Substitutions in a minibinder against a bacterial cyclase

The target was a bacterial cyclase, or possibly one domain of it.

Target sequence: MKVVAVNHDVADYDQWKAVFDEIPPKTMGALFHRINRSVDDANNITVVAGFDTVDAARAFLNNADLKQAMGRAGVKSAPRMEIFEEVESVQY

Starting binder: SELEAILEGFEETLEALYEELEEALEENEGNPENEKDIKRTMETVEEELEKVAAIKAAEHESEEAYRDAVINAEIAVDFIEKHVEIVKARLAAQ

The predicted pose of the binder on its target:
């Protein structure tokens, strides 16, 4: 499984979450997602999403609707992203 | 090489964005919220310039690994371009 992590700041979490819910990662082929708010800054958000292939992960990051939503979602910093190979997943 | 030329294109794009942000910073002197937003964006551009330079300098395990690094950099550059566009539009609407 390929895992994408996207990190950025937001102006207001509820505003961002409302826009996020309009285009959830599932509609772009994600197998799951997680939303994390930094304990040091609750307006620093990390979204994690899983995909079957690297091409699917890249298509998600290149999605034009996603990029167009950044402004109305109140994204306040240039997103930082990386695509990982998931080598282990353990739930306790 | 083809990949090196692509990376140099990313550097040119990032440098142009940095210049646009420098102009925006000057135009927004005395507005702390705007200055903070612009400076943070400039830092992200600088970080990406450093990452592109590192890709150019690195010994890659294979041509495929080099190509993958270039593709990932393109994605990052595209997001930075979009964010600069958003920042400039917000500043112009004030």
């Amino acid at each position: 499984m390929k895992v994408v992590a996207v990190n950025h700041d937001v102006a207001d979490y509820d505003q961002w979450k409302a826009v996020f819910d309009e285009i959830p990662p599932k509609t772009m082929g994600a197998l799951f997602h997680r939303i994390n708010r930094s304990v040091d800054d609750a307006n620093n958000i990390t979204v994690v999403a899983g995909f079957d292939t690297v091409d699917a992960a890249r298509a998600f990051l290149n999605n034009a609707d996603l990029k167009q939503a950044m402004g109305r979602a109140g994204v306040k910093s240039a997103p930082r992203m990386e695509i990982f190979e998931e080598v282990e997943s353990v739930q306790y | 090489s083809e990949l090196e030329a692509i990376l140099e294109g990313f550097e040119e794009t990032l440098e142009a964005l940095y210049e646009e942000l420098e102009e925006a910073l000057e135009e927004n002197e005395g507005n702390p919220e705007n200055e903070k937003d612009i400076k943070r964006t400039m830092e992200t551009v600088e970080e990406e310039l450093e990452k592109v330079a590192a890709i150019k300098a690195a010994e890659h395990e294979s041509e495929e690994a080099y190509r993958d690094a270039v593709i990932n950099a393109e994605i990052a550059v595209d997001f930075i371009e979009k964010h600069v566009e958003i920042v400039k539009a917000r500043l112009a609407a004030q």

All structures and effects on binding came from a predictive model, not from measurements.

The first mutant, Ile75 to Met, Ile80 to Tyr and Arg90 to Glu, was predicted to associate far less readily than the starting design, the initial reference. The model could not place it reliably. Binder Ile75 had rested against target Arg58, Leu61 and Met81, while Ile80 only grazed target Ala78. Flexible methionine or bulky tyrosine may have disturbed that fit.

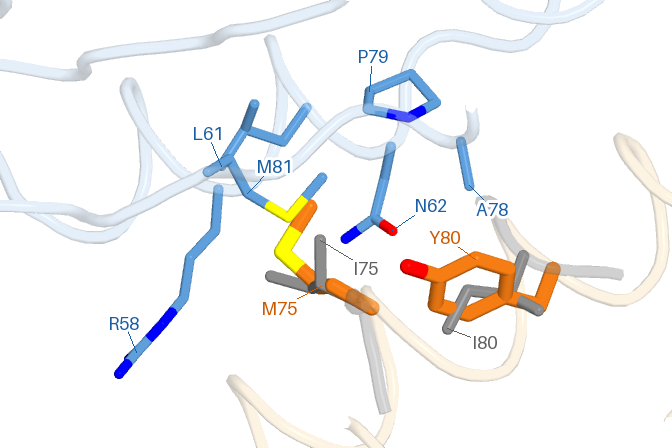
Ile75 to Met and Ile80 to Tyr, overlaid on the reference pose near target Arg58, Leu61, Ala78 and Met81, with old side chains gray, new ones orange and target residues blue. These views use one predicted model apiece and draw its polar contacts as dashes; a bond that most other predictions lack is treated as absent in the text.

With Arg40 to Tyr, Ile86 to Val and Arg90 to Lys, predicted binding fell sharply, and the pose was uncertain. Tyrosine could not reproduce the salt bridge from binder Arg40 to target Asp9, and valine offered less surface where Ile86 had met target Met70 and Gly71.

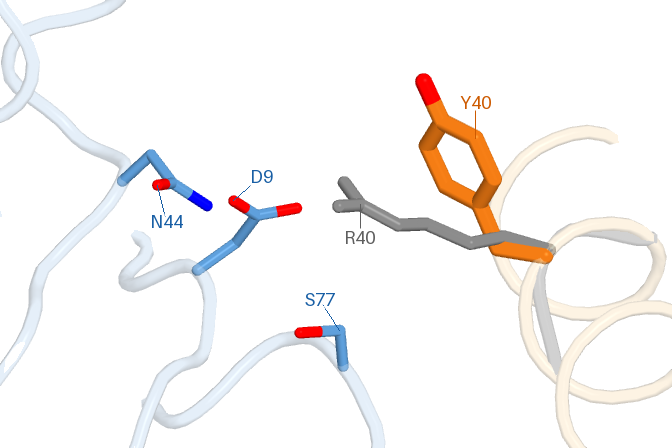
Arg40 to Tyr, overlaid on the reference pose near target Asp9, Asn44 and Ser77.

Introduced together, Thr41 to Ser, Thr44 to Val and His83 to Asn improved predicted binding, and this mutant became the reference. Binder Ser41 hydrogen-bonded to the backbone of target Ala78, where threonine had made no steady contact. Nonpolar Val44 extended that position's packing from target Ala78 to Pro79 and Arg80. Asn83 lay against target Met70 and Pro79, whereas histidine had touched Lys76, Ser77 and Ala78. Binder Glu33 and Lys36 also gained salt bridges to target Lys76 and Asp41, respectively. No substitution could be credited alone.

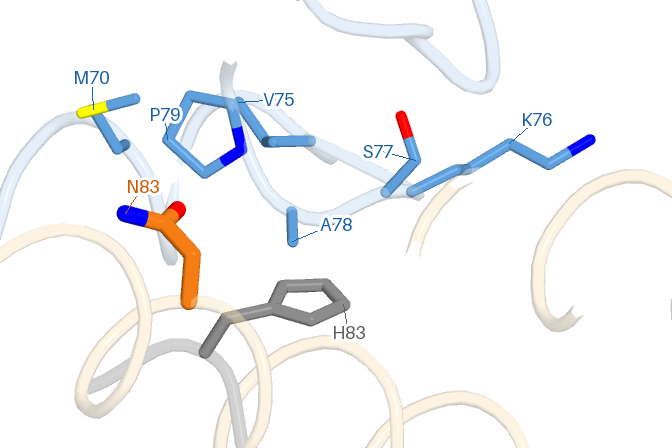
His83 to Asn, with target Met70 and the loop from Val75 to Pro79.

For predicted binding, Asp68 to Glu, Ile71 to Lys and Ala76 to Asp were highly detrimental, leaving no dependable pose. Binder Asp68 had paired with the charge of target Arg58, and Ile71 had packed against the same residue. Lysine probably set like charges together there, while aspartate put a charge near hydrophobic target Met81.

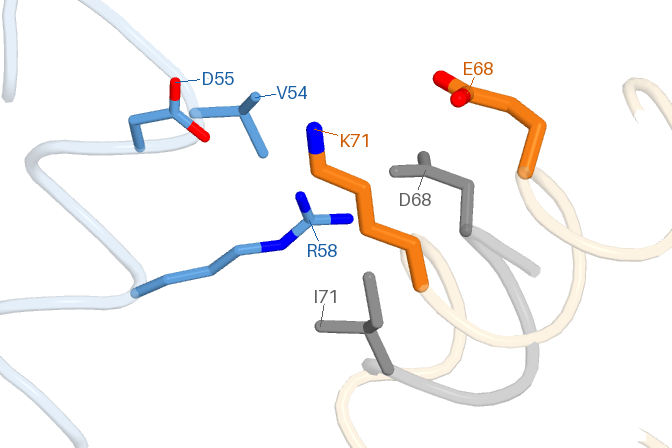
Ile71 to Lys and Asp68 to Glu, overlaid on the reference pose near target Val54, Asp55 and Arg58.

According to the model, Asn72 to Glu, Phe79 to Met and Val87 to Gln greatly decreased binding. No convincing complex emerged. Binder Asn72 had hydrogen-bonded to target Arg58, Phe79 had covered target Val6, Leu61, Met70, Pro79 and Met81, and Val87 had leaned on target Lys76 and Ser77. With all these sites altered, the cause was unresolved.

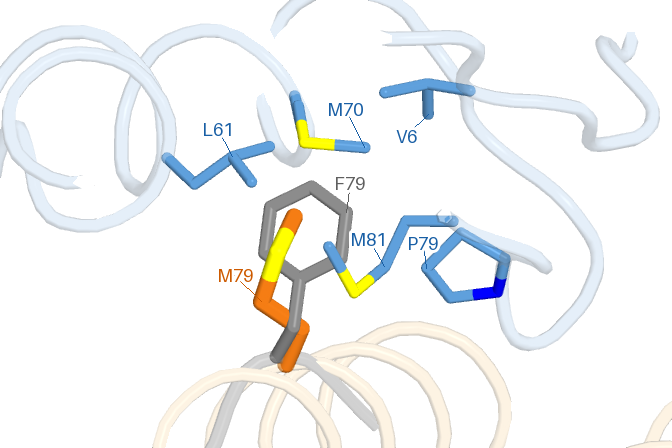
Phe79 to Met, overlaid on the reference pose among target Val6, Leu61, Met70, Pro79 and Met81.

Following Phe79 to His, Lys82 to Asp and Val87 to Ile, predicted binding was enhanced, and all three were carried forward. Binder His79 gave up much of the hydrophobic contact but hydrogen-bonded to the backbone of target Leu61 and packed against Lys67 and Met81. Asp82 barely reached target Lys67, though replacing the lysine that had lain against it may have relieved repulsion. Ile87 kept valine's contacts, and binder Arg90 gained a hydrogen bond to the backbone of target Val75.

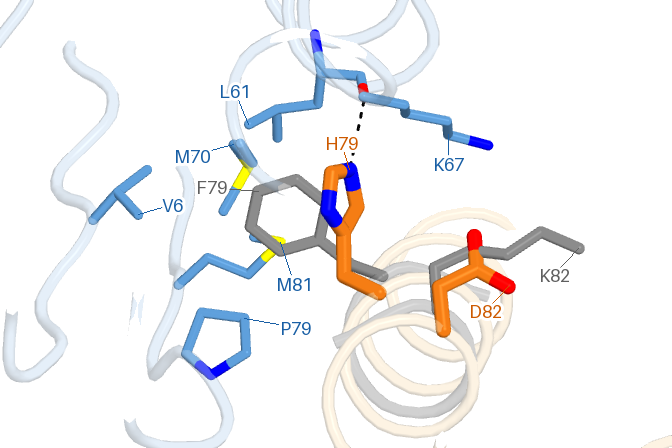
Phe79 to His and Lys82 to Asp, with target Leu61, Lys67, Met70 and Met81.

The mutant with Glu43 to Arg, Lys51 to Phe and Ile87 to Leu was expected to associate much less readily than the reference. Its placement was unreliable. Binder Glu43 had formed a salt bridge with target Arg80, which arginine would probably repel. Leucine also changed the branching of a side chain resting on target Lys76 and Ser77.

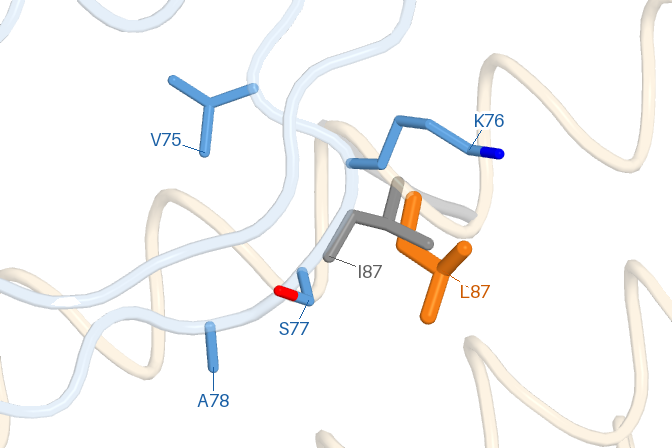
Ile87 to Leu, beside target Val75, Lys76, Ser77 and Ala78.

With Glu33 to His, Glu47 to Asp and Asn72 to Gly, modelled binding dropped steeply. Binder Asp47, although shorter, kept the salt bridge to target Arg80. His33 lost the one to target Lys76, and Gly72 lost the hydrogen bond to target Arg58. These losses seemed likelier causes, and glycine may also have loosened the helix.

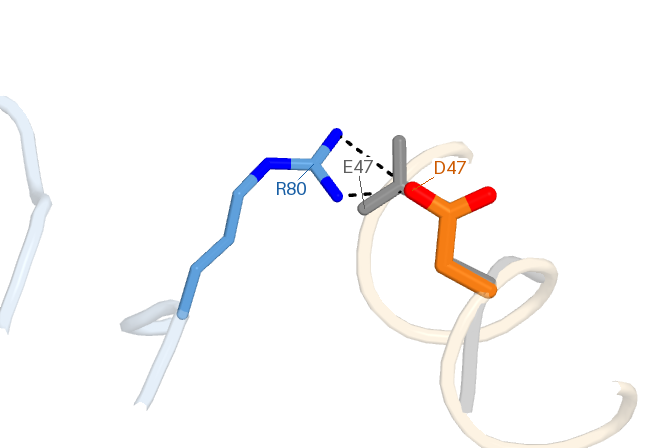
Glu47 to Asp, beside target Arg80.

In this binder, Glu43 to Lys, Ile71 to Leu and Asp82 to Ala were a major setback for predicted binding. Binder Leu71 still packed against target Arg58, and Ala82 lost only a marginal contact. Lys43, however, forfeited the salt bridge to target Arg80, again suggesting that a positive charge was unwelcome there.

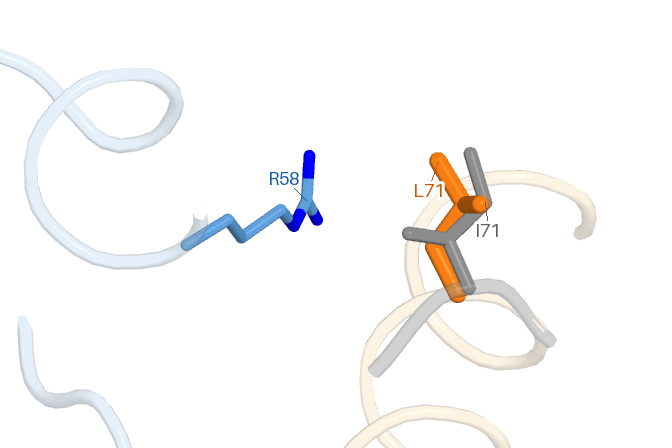
Ile71 to Leu, beside target Arg58.

As far as predicted binding went, Ile75 to Val, Asp78 to Glu and His79 to Asn were detrimental. Binder Val75 kept target Leu61 and Asn62 but lost Arg58. Asn79 preserved the backbone hydrogen bond to target Leu61 yet no longer packed on Lys67, and Glu78 remained peripheral. The smaller side chains apparently cost more than a new salt bridge from binder Asp82 to target Lys67 returned.

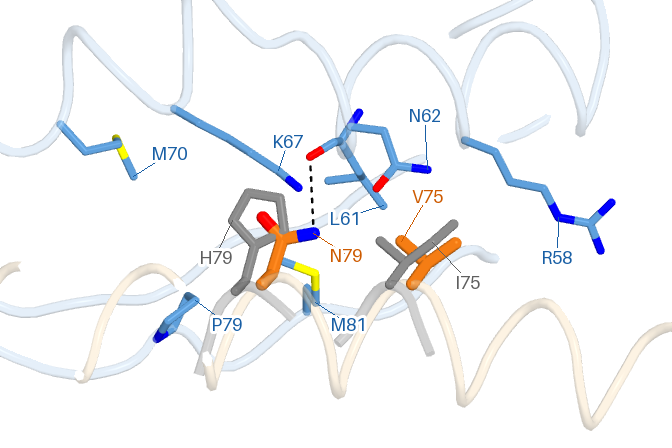
His79 to Asn and Ile75 to Val, with target Arg58, Leu61, Asn62 and Lys67.

The model indicated that Glu33 to Pro, Asp37 to Glu and Asn83 to Asp strongly decreased binding. Binder positions 33 and 37 both lost their salt bridges to target Lys76, although Glu37 still touched it. Asp83 stayed against target Pro79, where burying a charge beside a nonpolar ring may have added to the cost.

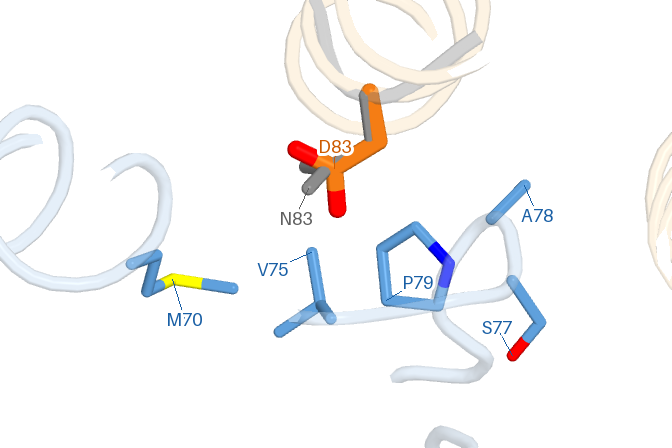
Asn83 to Asp, with target Met70, Ser77, Ala78 and Pro79.

After Glu48 to Arg alone, predicted binding was enhanced, and the substitution joined the reference. The glutamate had made no steady target contact, whereas binder Arg48 hydrogen-bonded to the backbone of target Met81. Arginine's reach and its ability to donate hydrogen bonds, which glutamate lacks, probably suited this strand.

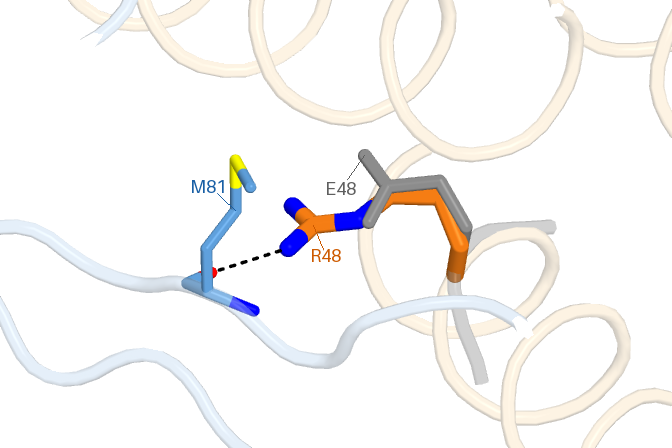
Glu48 to Arg, beside target Met81.

The mutant carrying Arg40 to Glu, Lys51 to Gly and Ile71 to Leu was predicted to associate far less readily, and could not be positioned with confidence. Binder Arg40 had formed salt bridges with target Asp9 and Asp41, so glutamate likely turned attraction into repulsion. Glycine also removed the side chain that had paired binder Lys51 with target Glu82.

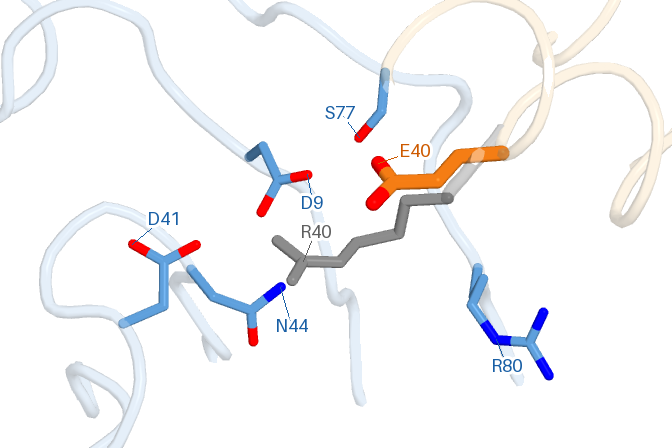
Arg40 to Glu, with target Asp9, Asp41, Asn44, Ser77 and Arg80.

With only Ser41 to Pro, computed binding went far down, and no trustworthy pose remained. Binder Ser41 had both touched target Ala78 and hydrogen-bonded to its backbone. Proline cannot donate such a bond and tends to kink a helix, so either effect could explain the loss.

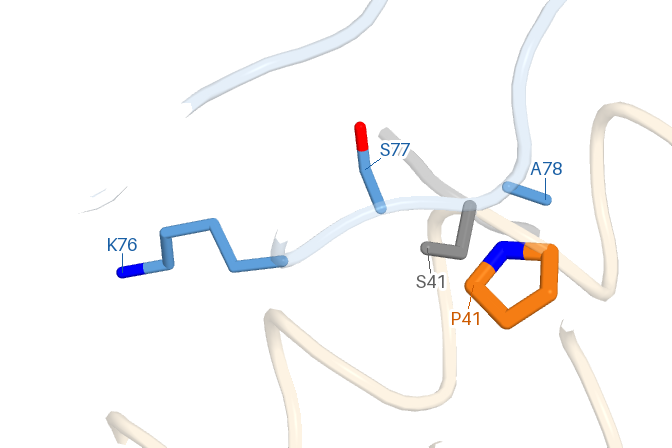
Ser41 to Pro, beside target Lys76, Ser77 and Ala78.

Introduced into the reference, Asp68 to Trp, Asn72 to Leu and Ile75 to His were a severe setback for predicted binding. The model found no reliable arrangement. Neither tryptophan nor leucine could restore the salt bridge and hydrogen bond to target Arg58, and histidine brought a polar ring to where isoleucine had met target Leu61.

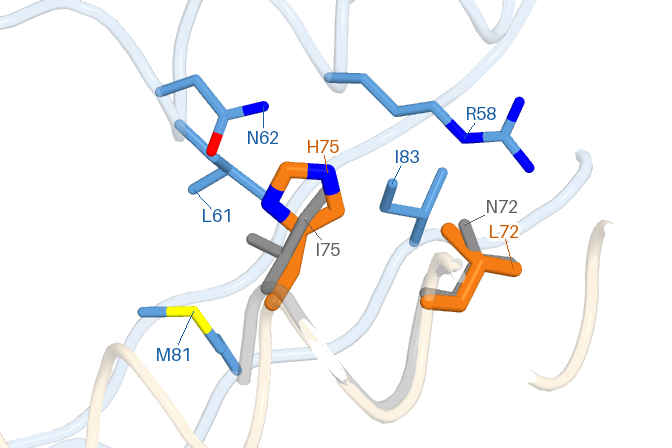
Ile75 to His and Asn72 to Leu, overlaid on the reference pose near target Arg58, Leu61, Asn62 and Met81.

For modelled binding, Glu26 to Ala, His79 to Met and Arg90 to Glu were beneficial, and the reference took all three. Binder Met79 traded histidine's hydrogen bond for hydrophobic packing on target Leu61, Pro79 and Met81, while binder Ile75 and Ile86 regained contact with target Met81 and Gly71, respectively. This packing may have outweighed the loss of Arg90's hydrogen bonds to the backbone of target Gly71 and Val75. Position 26 had no steady contact either way. Met79 and Glu90 had each appeared in a poorly scoring mutant, so those results probably reflected the accompanying substitutions or the earlier background.

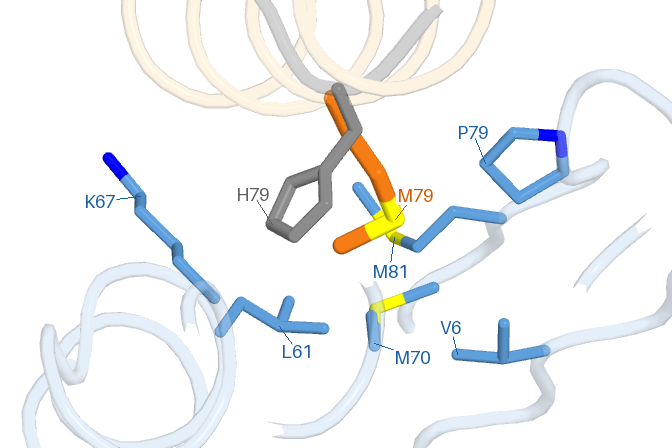
His79 to Met, with target Leu61, Lys67, Pro79 and Met81.

According to the model, Lys51 to Tyr, Ile75 to Glu and Met79 to Val decreased binding by a wide margin. Binder Tyr51 lost the salt bridge to target Glu82. Glu75 hydrogen-bonded to target Asn62 but abandoned Arg58, Leu61 and Met81, and short Val79 reached only Met81. Binder Asp68 and Ile71 also let go of target Arg58, suggesting that hydrophobic packing had helped seat this helix.

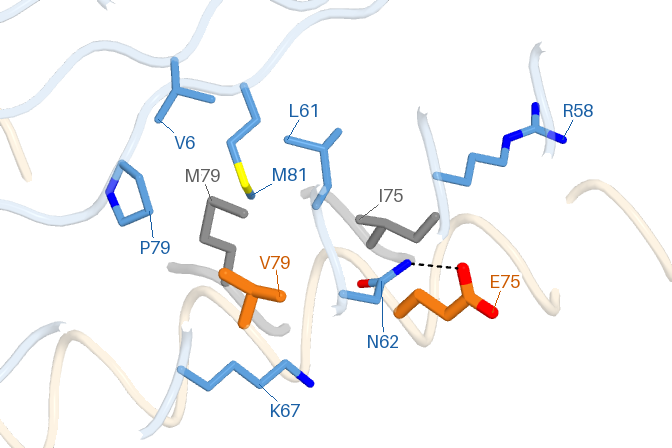
Met79 to Val and Ile75 to Glu, with target Arg58, Leu61, Asn62, Pro79 and Met81.

The best design was therefore the mutant that introduced Ala26, Met79 and Glu90, retaining Ser41, Val44, Arg48, Asp82, Asn83 and Ile87 from earlier references. It had a confidently modelled interface and was predicted to bind far better than the starting design.

Final binder: SELEAILEGFEETLEALYEELEEALAENEGNPENEKDIKRSMEVVEERLEKVAAIKAAEHESEEAYRDAVINAEIAVDMIEDNVEIIKAELAAQ

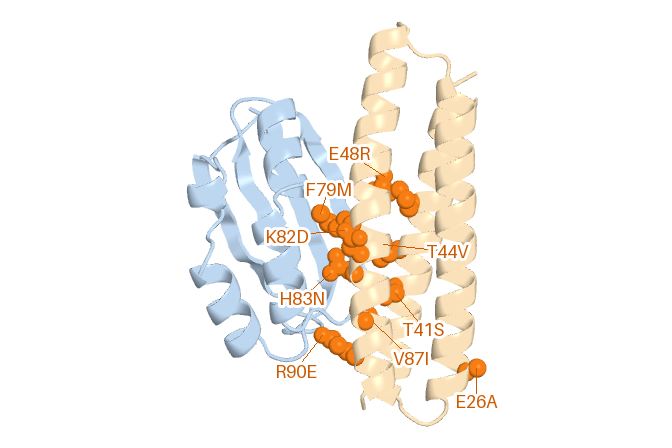
The whole final complex, with the target pale blue, the binder pale orange and side chains that differ from the start as orange spheres.

On the binder's third helix, the predictions favored Ile75 and a sizeable, uncharged residue at 79, methionine in the best design, over target Leu61, Pro79 and Met81. Beside them, Asp68, Ile71 and Asn72 gave target Arg58 a countercharge, a nonpolar surface and a hydrogen bond. Neutral Asn83 met target Pro79, and isoleucines at 86 and 87 covered target Gly71, Lys76 and Ser77.

On the second helix, the predictions favored Ser41 and Arg48 as hydrogen-bond donors to the backbone of target Ala78 and Met81, with nonpolar Val44 between them. They also favored complementary charges: binder Lys36 and Arg40 toward target Asp41, Arg40 also toward Asp9, Lys51 toward Glu82, Asp37 toward Lys76, and acidic residues at 43 and 47 toward Arg80.

The predictions argued against proline at binder position 41, charge reversal at 40 or 43, shrinking or charging the side chain at 75, short residues at 79, and removing the partners of target Arg58. Only Glu48 to Arg and Ser41 to Pro were tested alone, so the other preferences were inferred from combined substitutions.